# Side-chain swaps in a minibinder for a Geovibrio PAS domain S-box protein

Target, PAS domain S-box protein from Geovibrio (possibly a single domain of it): MDSRRSTEEKSVSAYRGGYSYTPKNFLNDEQRFSERIFLVIDALSGQVLDASAAALRFYGYSFERITSMKITEINTLPYFVVMKKRLDAARKPKSNFIFPHRLADGRVKDVEVISSVLIMEGRKCLLSEIKDITENNLATG

Starting minibinder: MFVFESLEQLEAFLYTLVEELEPAEVLNGEMDPPDENGIASMPVIANPNTPGAQERLDAAYEKSLKEWDEEQKQ

Structure prediction before any mutation:
Amino acid sequence: MDSRRSTEEKSVSAYRGGYSYTPKNFLNDEQRFSERIFLVIDALSGQVLDASAAALRFYGYSFERITSMKITEINTLPYFVVMKKRLDAARKPKSNFIFPHRLADGRVKDVEVISSVLIMEGRKCLLSEIKDITENNLATG
Amino acid sequence: MFVFESLEQLEAFLYTLVEELEPAEVLNGEMDPPDENGIASMPVIANPNTPGAQERLDAAYEKSLKEWDEEQKQ
């Protein structure tokens, strides 16, 4: 007889999900604290799973807020277009896109998004570096 | 509501969906997390104002299930 067994009865109530992840630790410390803008996005759902400190500053959201969002709330292209491009990126080791992203203050920026596939615990994710490509075309003409 | 035995099956459906439907045919489709048995689900809402969208959505779902079944027999 297993004397330590017992336990399971509680973990059974376990979880309504069996699949519960906390959004963190997808980025290493260098990525998290660098000046480079990183997002980690669930490839199937579009859920933002992690964001670097530079990403929080660029987009203007708290960590809690941005990791409660889907990338379709930031990318201003139509939902289905964004989903298709995300799925296409998930089938390649690396992809490059130019997207219009909306910041928390409502401004829209053209960004270059460089994505690579990251798999964590069976979950396919995109590690995306974002570069603001607002060119020198800021001179009022 | 579309239900799948696994995330892999749902993923196969998503690829079929984006190949078969146009942006105007789908209003929304938000994936739910898999449950404790690995069952995944996704409500996909066809645009009622786009003729044939519901039929194409249903056809894409059936196509993905057929292709999934064939792949499992490999």

Nothing was tested at the bench, so all structures and effects on binding are a model's predictions.

## Strand 2 and the loop after helix 1

Round 1 swapped E to K at position 30 of the binder, which, per the model, probably impaired recognition of the target. In the starting design, the first reference, E30 on strand 2 formed a salt bridge with target K70. The lysine variant could not be placed with confidence, plausibly because an attraction had become a repulsion. The swap was dropped.

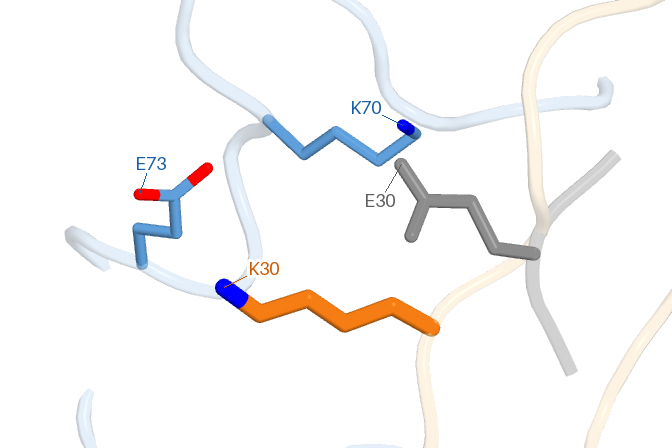
E to K at position 30 near target K70 and E73, with the old side chain in gray, the new one in orange and target residues in blue. Here and below, any dashes link polar atoms that lie close in one sampled model; the text follows the consensus of the predictions, so the two can differ.

With P to L at position 23 in place for round 2, predicted binding stayed level. The loop proline had rested against target F80 and V81, while leucine kept V81 and reached P78 instead of F80. This looked like an even trade of nonpolar contacts, and the reference kept its proline.

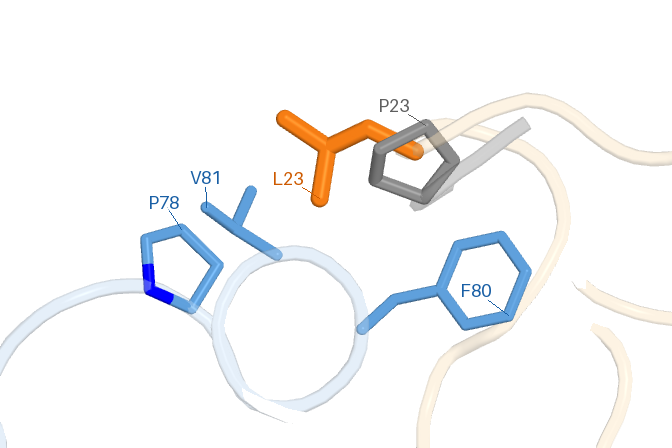
P to L at position 23, with target P78, F80 and V81.

In round 3, modelled engagement of the target by the variant with E to D at position 22 persisted essentially unchanged. Both acids only grazed target F80 from the loop, so shortening the side chain probably had little to disturb. E22 stayed.

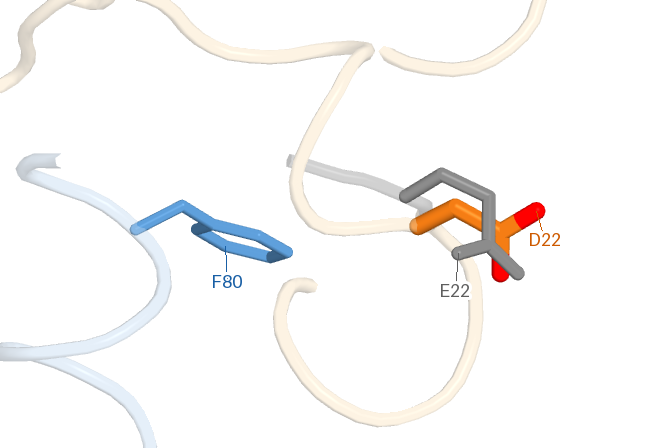
E to D at position 22, with target F80.

## Helix 1

Round 4 tried Y to V at position 15, which the model suggested would weaken recognition. The binder's Y15 on helix 1 had lain against target L87 and R91 and hydrogen-bonded to the L87 backbone. Valine has neither the reach nor the hydroxyl for that role, which may explain why the variant found no dependable pose. Tyrosine was retained.

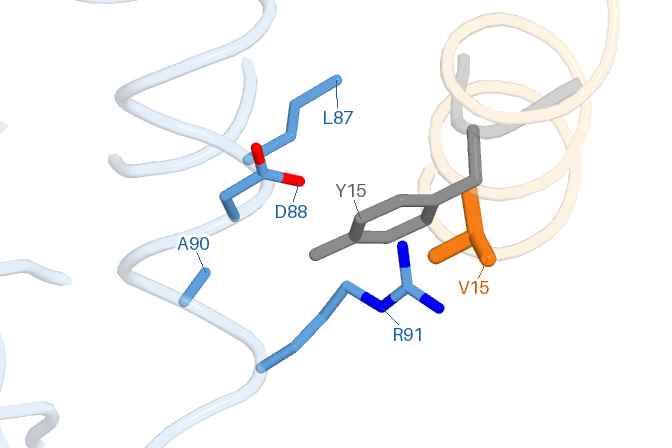
Y to V at position 15, with target L87, D88, A90 and R91.

With E to L at position 11 in round 5, computed binding fell. The binder's E11 had done two jobs, touching target L44 and forming a salt bridge with target K124. Leucine could in principle supply the nonpolar contact but not the charge, and its variant's placement was uncertain. The ion pair therefore seemed important, and E11 stayed.

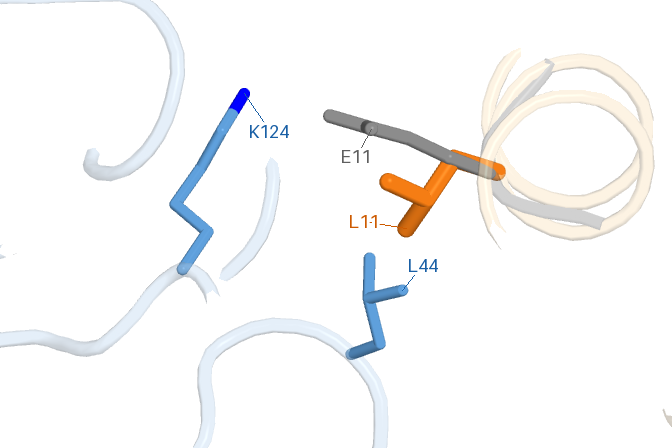
E to L at position 11, with the variant laid onto the earlier design's pose beside target L44 and K124.

In round 6, predicted engagement intensified with L to M at position 14. Leucine on helix 1 had contacted target L44 and L87; methionine kept both and added target M83. Its longer, unbranched side chain probably filled this hydrophobic patch more completely. The M14 design became the reference.

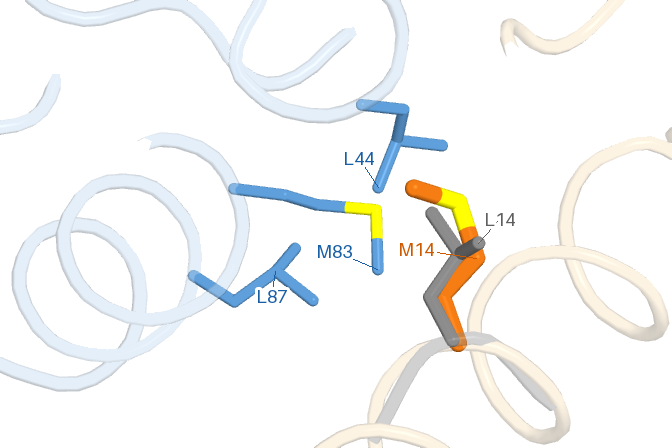
L to M at position 14, with target L44, M83 and L87.

Round 7 swapped E to D at position 19, and per the model this probably enhanced recognition. Both acids formed a salt bridge with target R91, although aspartate also sat near the like charge of target D88. Elsewhere, binder V18 gained contact with target M83, binder Y15 traded its hydrogen bond to the L87 backbone for one to target K124, and binder M31 lost a backbone hydrogen bond to target K70. The shorter acid may have let helix 1 settle differently, but no single contact explained the gain. D19 joined M14 in the reference.

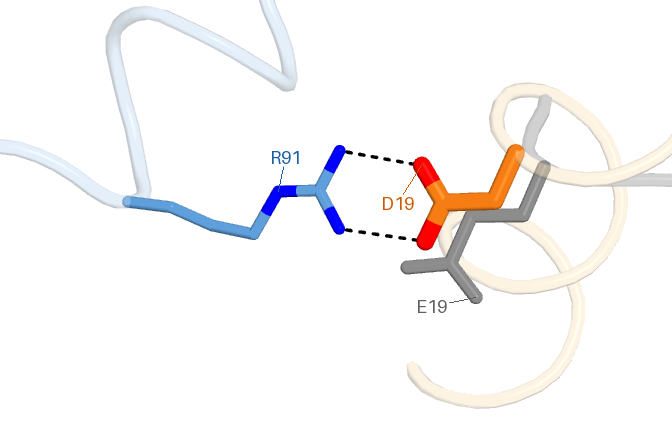
E to D at position 19, with target R91.

## Around the target's Y79 to R91 helix

With M to W at position 42 in round 8, predicted binding declined. From strand 3, both side chains touched target M83, so the large indole added no new partner. Binder Y15 also switched its hydrogen bond from target K124 back to the L87 backbone. The extra bulk may have been awkward to accommodate, and M42 was kept.

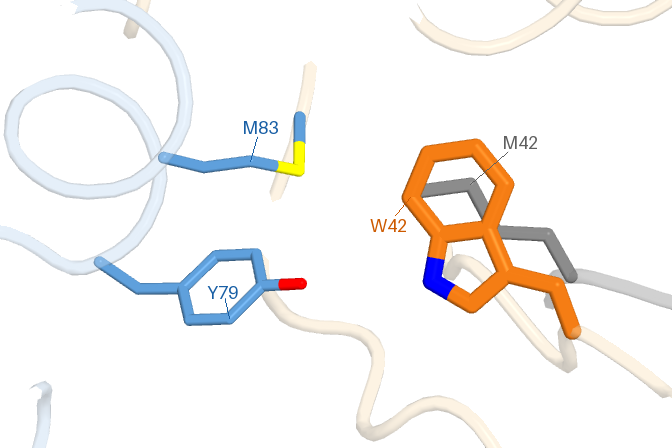
M to W at position 42, with target Y79 and M83.

In round 9, modelled engagement waned sharply with Y to R at position 15. Arginine still touched target R91 but gave up the L87 contact and the hydrogen bond to K124, and it put a positive charge near both R91 and K124. Binder V18 lost its contact with target M83 and its backbone hydrogen bond to target K84, while binder M31 regained its bond to K70. Repulsion probably compounded the loss of the aromatic ring, and the swap was discarded.

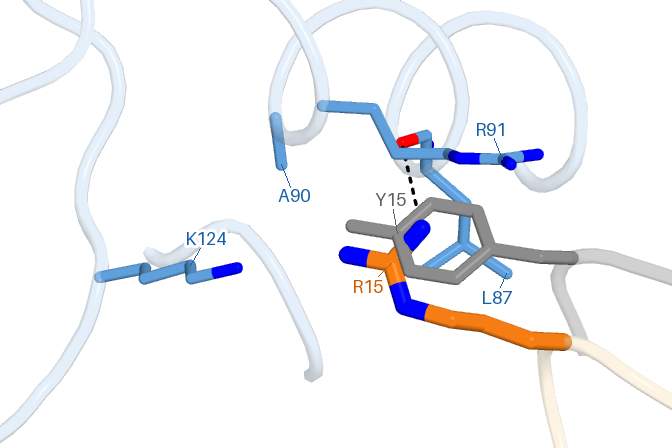
Y to R at position 15, with target L87, A90, R91 and K124.

Round 10 tried V to L at position 18, which the model indicated would severely impair recognition. Valine on helix 1 sat among target F80, M83, K84 and L87, with a backbone hydrogen bond to K84. Leucine touched the same residues without that bond, while binder Y15 lost its bond to K124 and binder L21 came away from F80. The site appeared too snug for an extra carbon, which may have pushed the helices apart. V18 stayed.

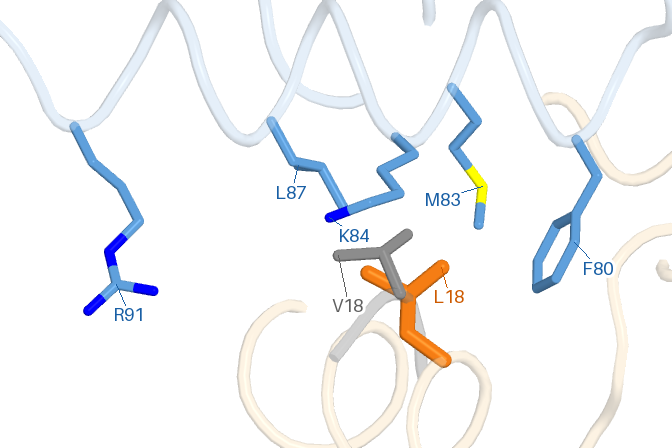
V to L at position 18, with target F80, M83, K84, L87 and R91.

## Helix 2

With D to E at position 58 in round 11, computed binding held about level. Neither acid made a lasting contact with the target from helix 2, consistent with a conservative change away from the interface. The reference was unchanged.

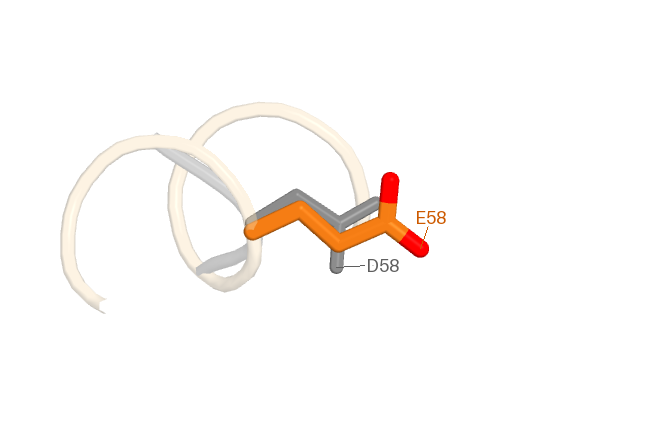
D to E at position 58, with the old binder laid onto the new pose and no target residue close enough to draw.

## The faces toward target Y79, F80 and R91

In round 12, predicted engagement weakened with G to D at position 29. Glycine on strand 2 had made a backbone hydrogen bond to target Y79. Aspartate lay against Y79 and M83 instead, and binder Y15 lost its bond to K124. A carboxylate against this largely nonpolar surface may have been costly, as may the loss of glycine's backbone freedom. G29 was retained.

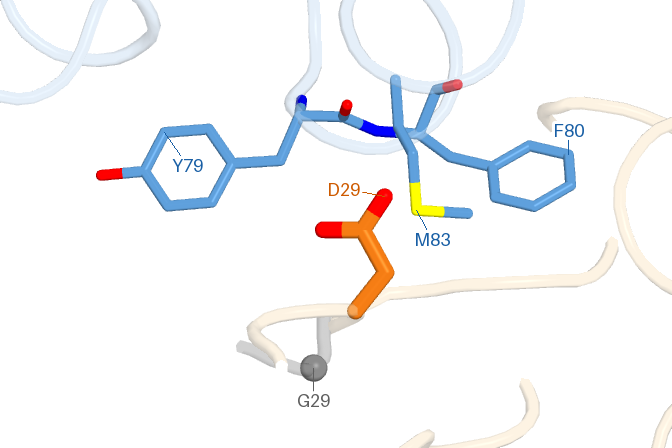
G to D at position 29, with target Y79, F80 and M83.

Round 13 swapped Y to L at position 15, and per the model recognition probably suffered greatly. Leucine preserved the contacts with target L87 and R91 but could not hydrogen-bond to K124, and binder V18 lost its M83 contact and backbone bond to K84. Hydrophobicity alone thus seemed a poor substitute for tyrosine's flat ring and polar tip. The reference kept Y15.

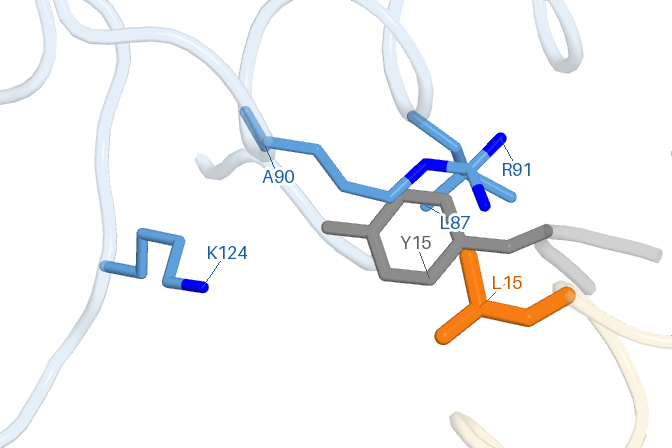
Y to L at position 15, with target L87, A90, R91 and K124.

With L to M at position 21 in round 14, modelled binding dropped. Both loop residues leaned on target F80, and the only contact lost was binder Y15's bond to K124. Unlike at position 14, methionine reached no additional partner, though the contacts left the cause of the decline unclear. L21 stayed.

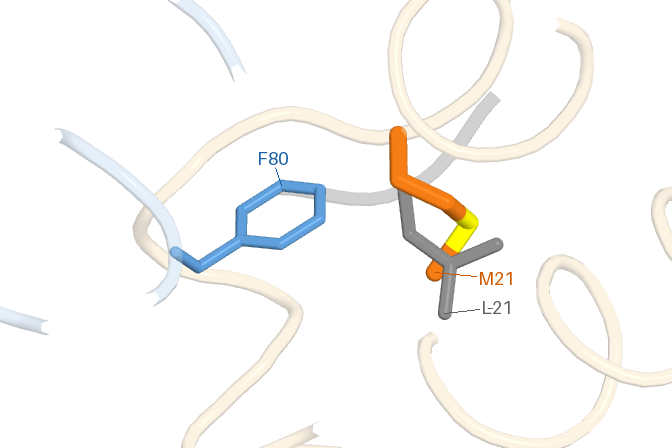
L to M at position 21, with target F80.

In round 15, computed engagement waned with L to K at position 27. Either side chain merely brushed target Y79 from strand 2, and the bond between binder Y15 and target K124 again disappeared. The local contacts did not account for the result, and lysine was not adopted.

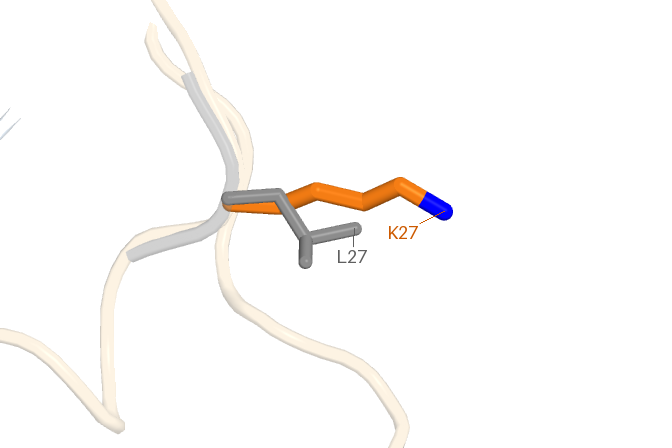
L to K at position 27, with the old binder laid onto the new pose and no target residue close enough to draw.

Round 16 tried Y to E at position 15, which by the model's estimate badly impaired recognition. An acid might seem suited to nearby target R91 and K124, yet the variant had no reliable pose. Charge apparently could not replace the ring's packing against L87 and R91, so the swap was dropped.

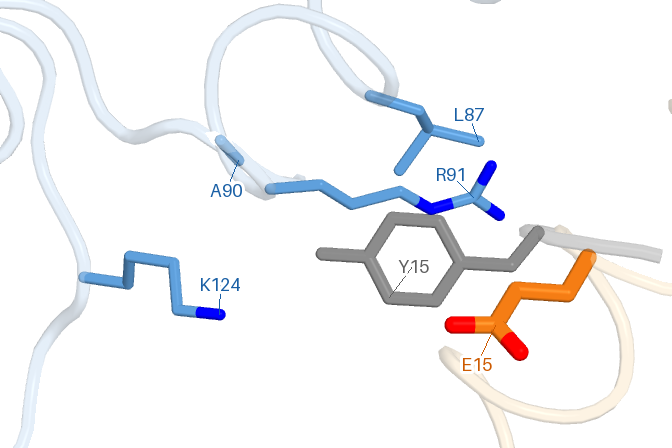
Y to E at position 15, with target L87, A90, R91 and K124.

With Y to D at position 15 in round 17, predicted binding fell steeply. Aspartate offers even less reach and nonpolar surface than glutamate, and this variant could not be confidently positioned either. Together with valine, arginine and leucine, the acids suggested a need for tyrosine's size and shape. Y15 remained.

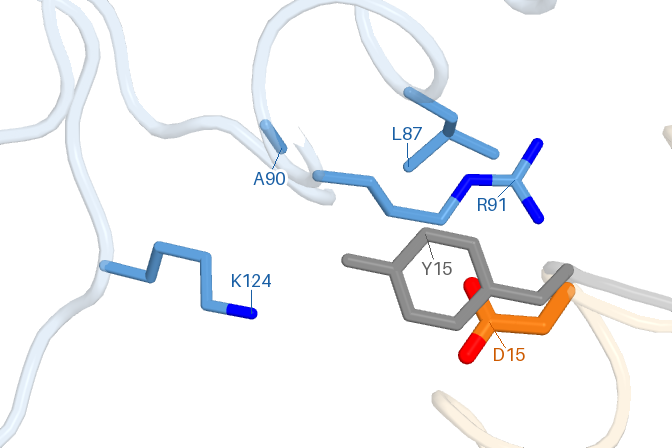
Y to D at position 15, with the variant laid onto the earlier design's pose beside target L87, A90, R91 and K124.

## Strand 3 and the loop after helix 1

In round 18, modelled engagement intensified with P to I at position 43. Neither residue held a steady contact with the target. Isoleucine suits a strand better than proline and restores a backbone NH, so it may have helped indirectly through the binder's fold. Binder M31 regained its backbone bond to target K70 and D19 moved clear of target D88, while binder P23 left F80 and Y15 lost its bond to K124. That bond, also missing from several poorer variants, thus appeared dispensable. I43 was carried into the reference.

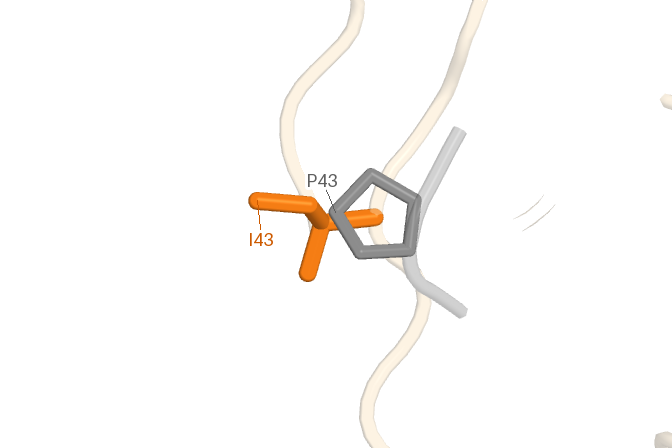
P to I at position 43, with no target residue close enough to draw.

Round 19 swapped E to S at position 22, which, per the model, probably left recognition intact. Serine, like glutamate, only skimmed target F80. The pose shifted, with binder M31 gaining contact with target Y19 and losing its backbone bond to K70. As with aspartate earlier, the position seemed tolerant, and the reference kept E22.

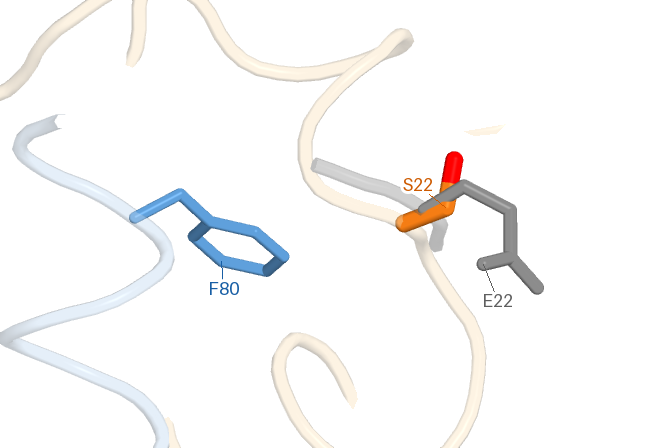
E to S at position 22, with target F80.

## The interface as a whole

The best design carried L to M at position 14, E to D at position 19 and P to I at position 43. It was predicted to bind far better than the starting design, with a confidently modelled interface.

Final minibinder: MFVFESLEQLEAFMYTLVDELEPAEVLNGEMDPPDENGIASMIVIANPNTPGAQERLDAAYEKSLKEWDEEQKQ

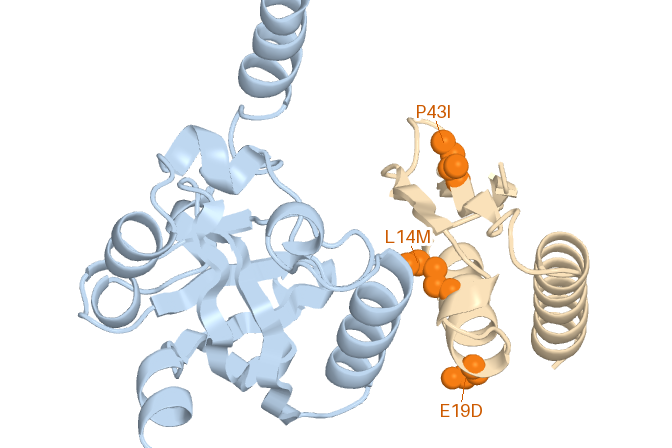
The whole final complex, with the target in pale blue, the binder in pale orange and side chains that differ from the start as orange spheres.

The predictions favored a closely fitted nonpolar face against target L44, F80, M83 and L87. Binder helix 1 supplied much of it, with flexible methionine at 14, compact valine at 18, and tyrosine at 15 lying against target L87 and R91. Leucine at 21 and methionine at 42 were preferred to the alternatives tried. Binder L7, L17, V26 and M31 also contacted this surface but were never varied.

Around that core, the predictions favored acids facing the target's positive charges: binder E11 with K124, E30 with K70, and the shorter D19 with R91. Away from direct contact, they preferred isoleucine to proline at 43, while positions 22, 23 and 58 tolerated the swaps tried.

The computed results argued against replacing Y15, adding bulk at 18 or 42, removing the acid at 11, reversing the charge at 30, or introducing aspartate at 29 or lysine at 27. Overall, they favored side chains sized to their sites and charges matched to their neighbors.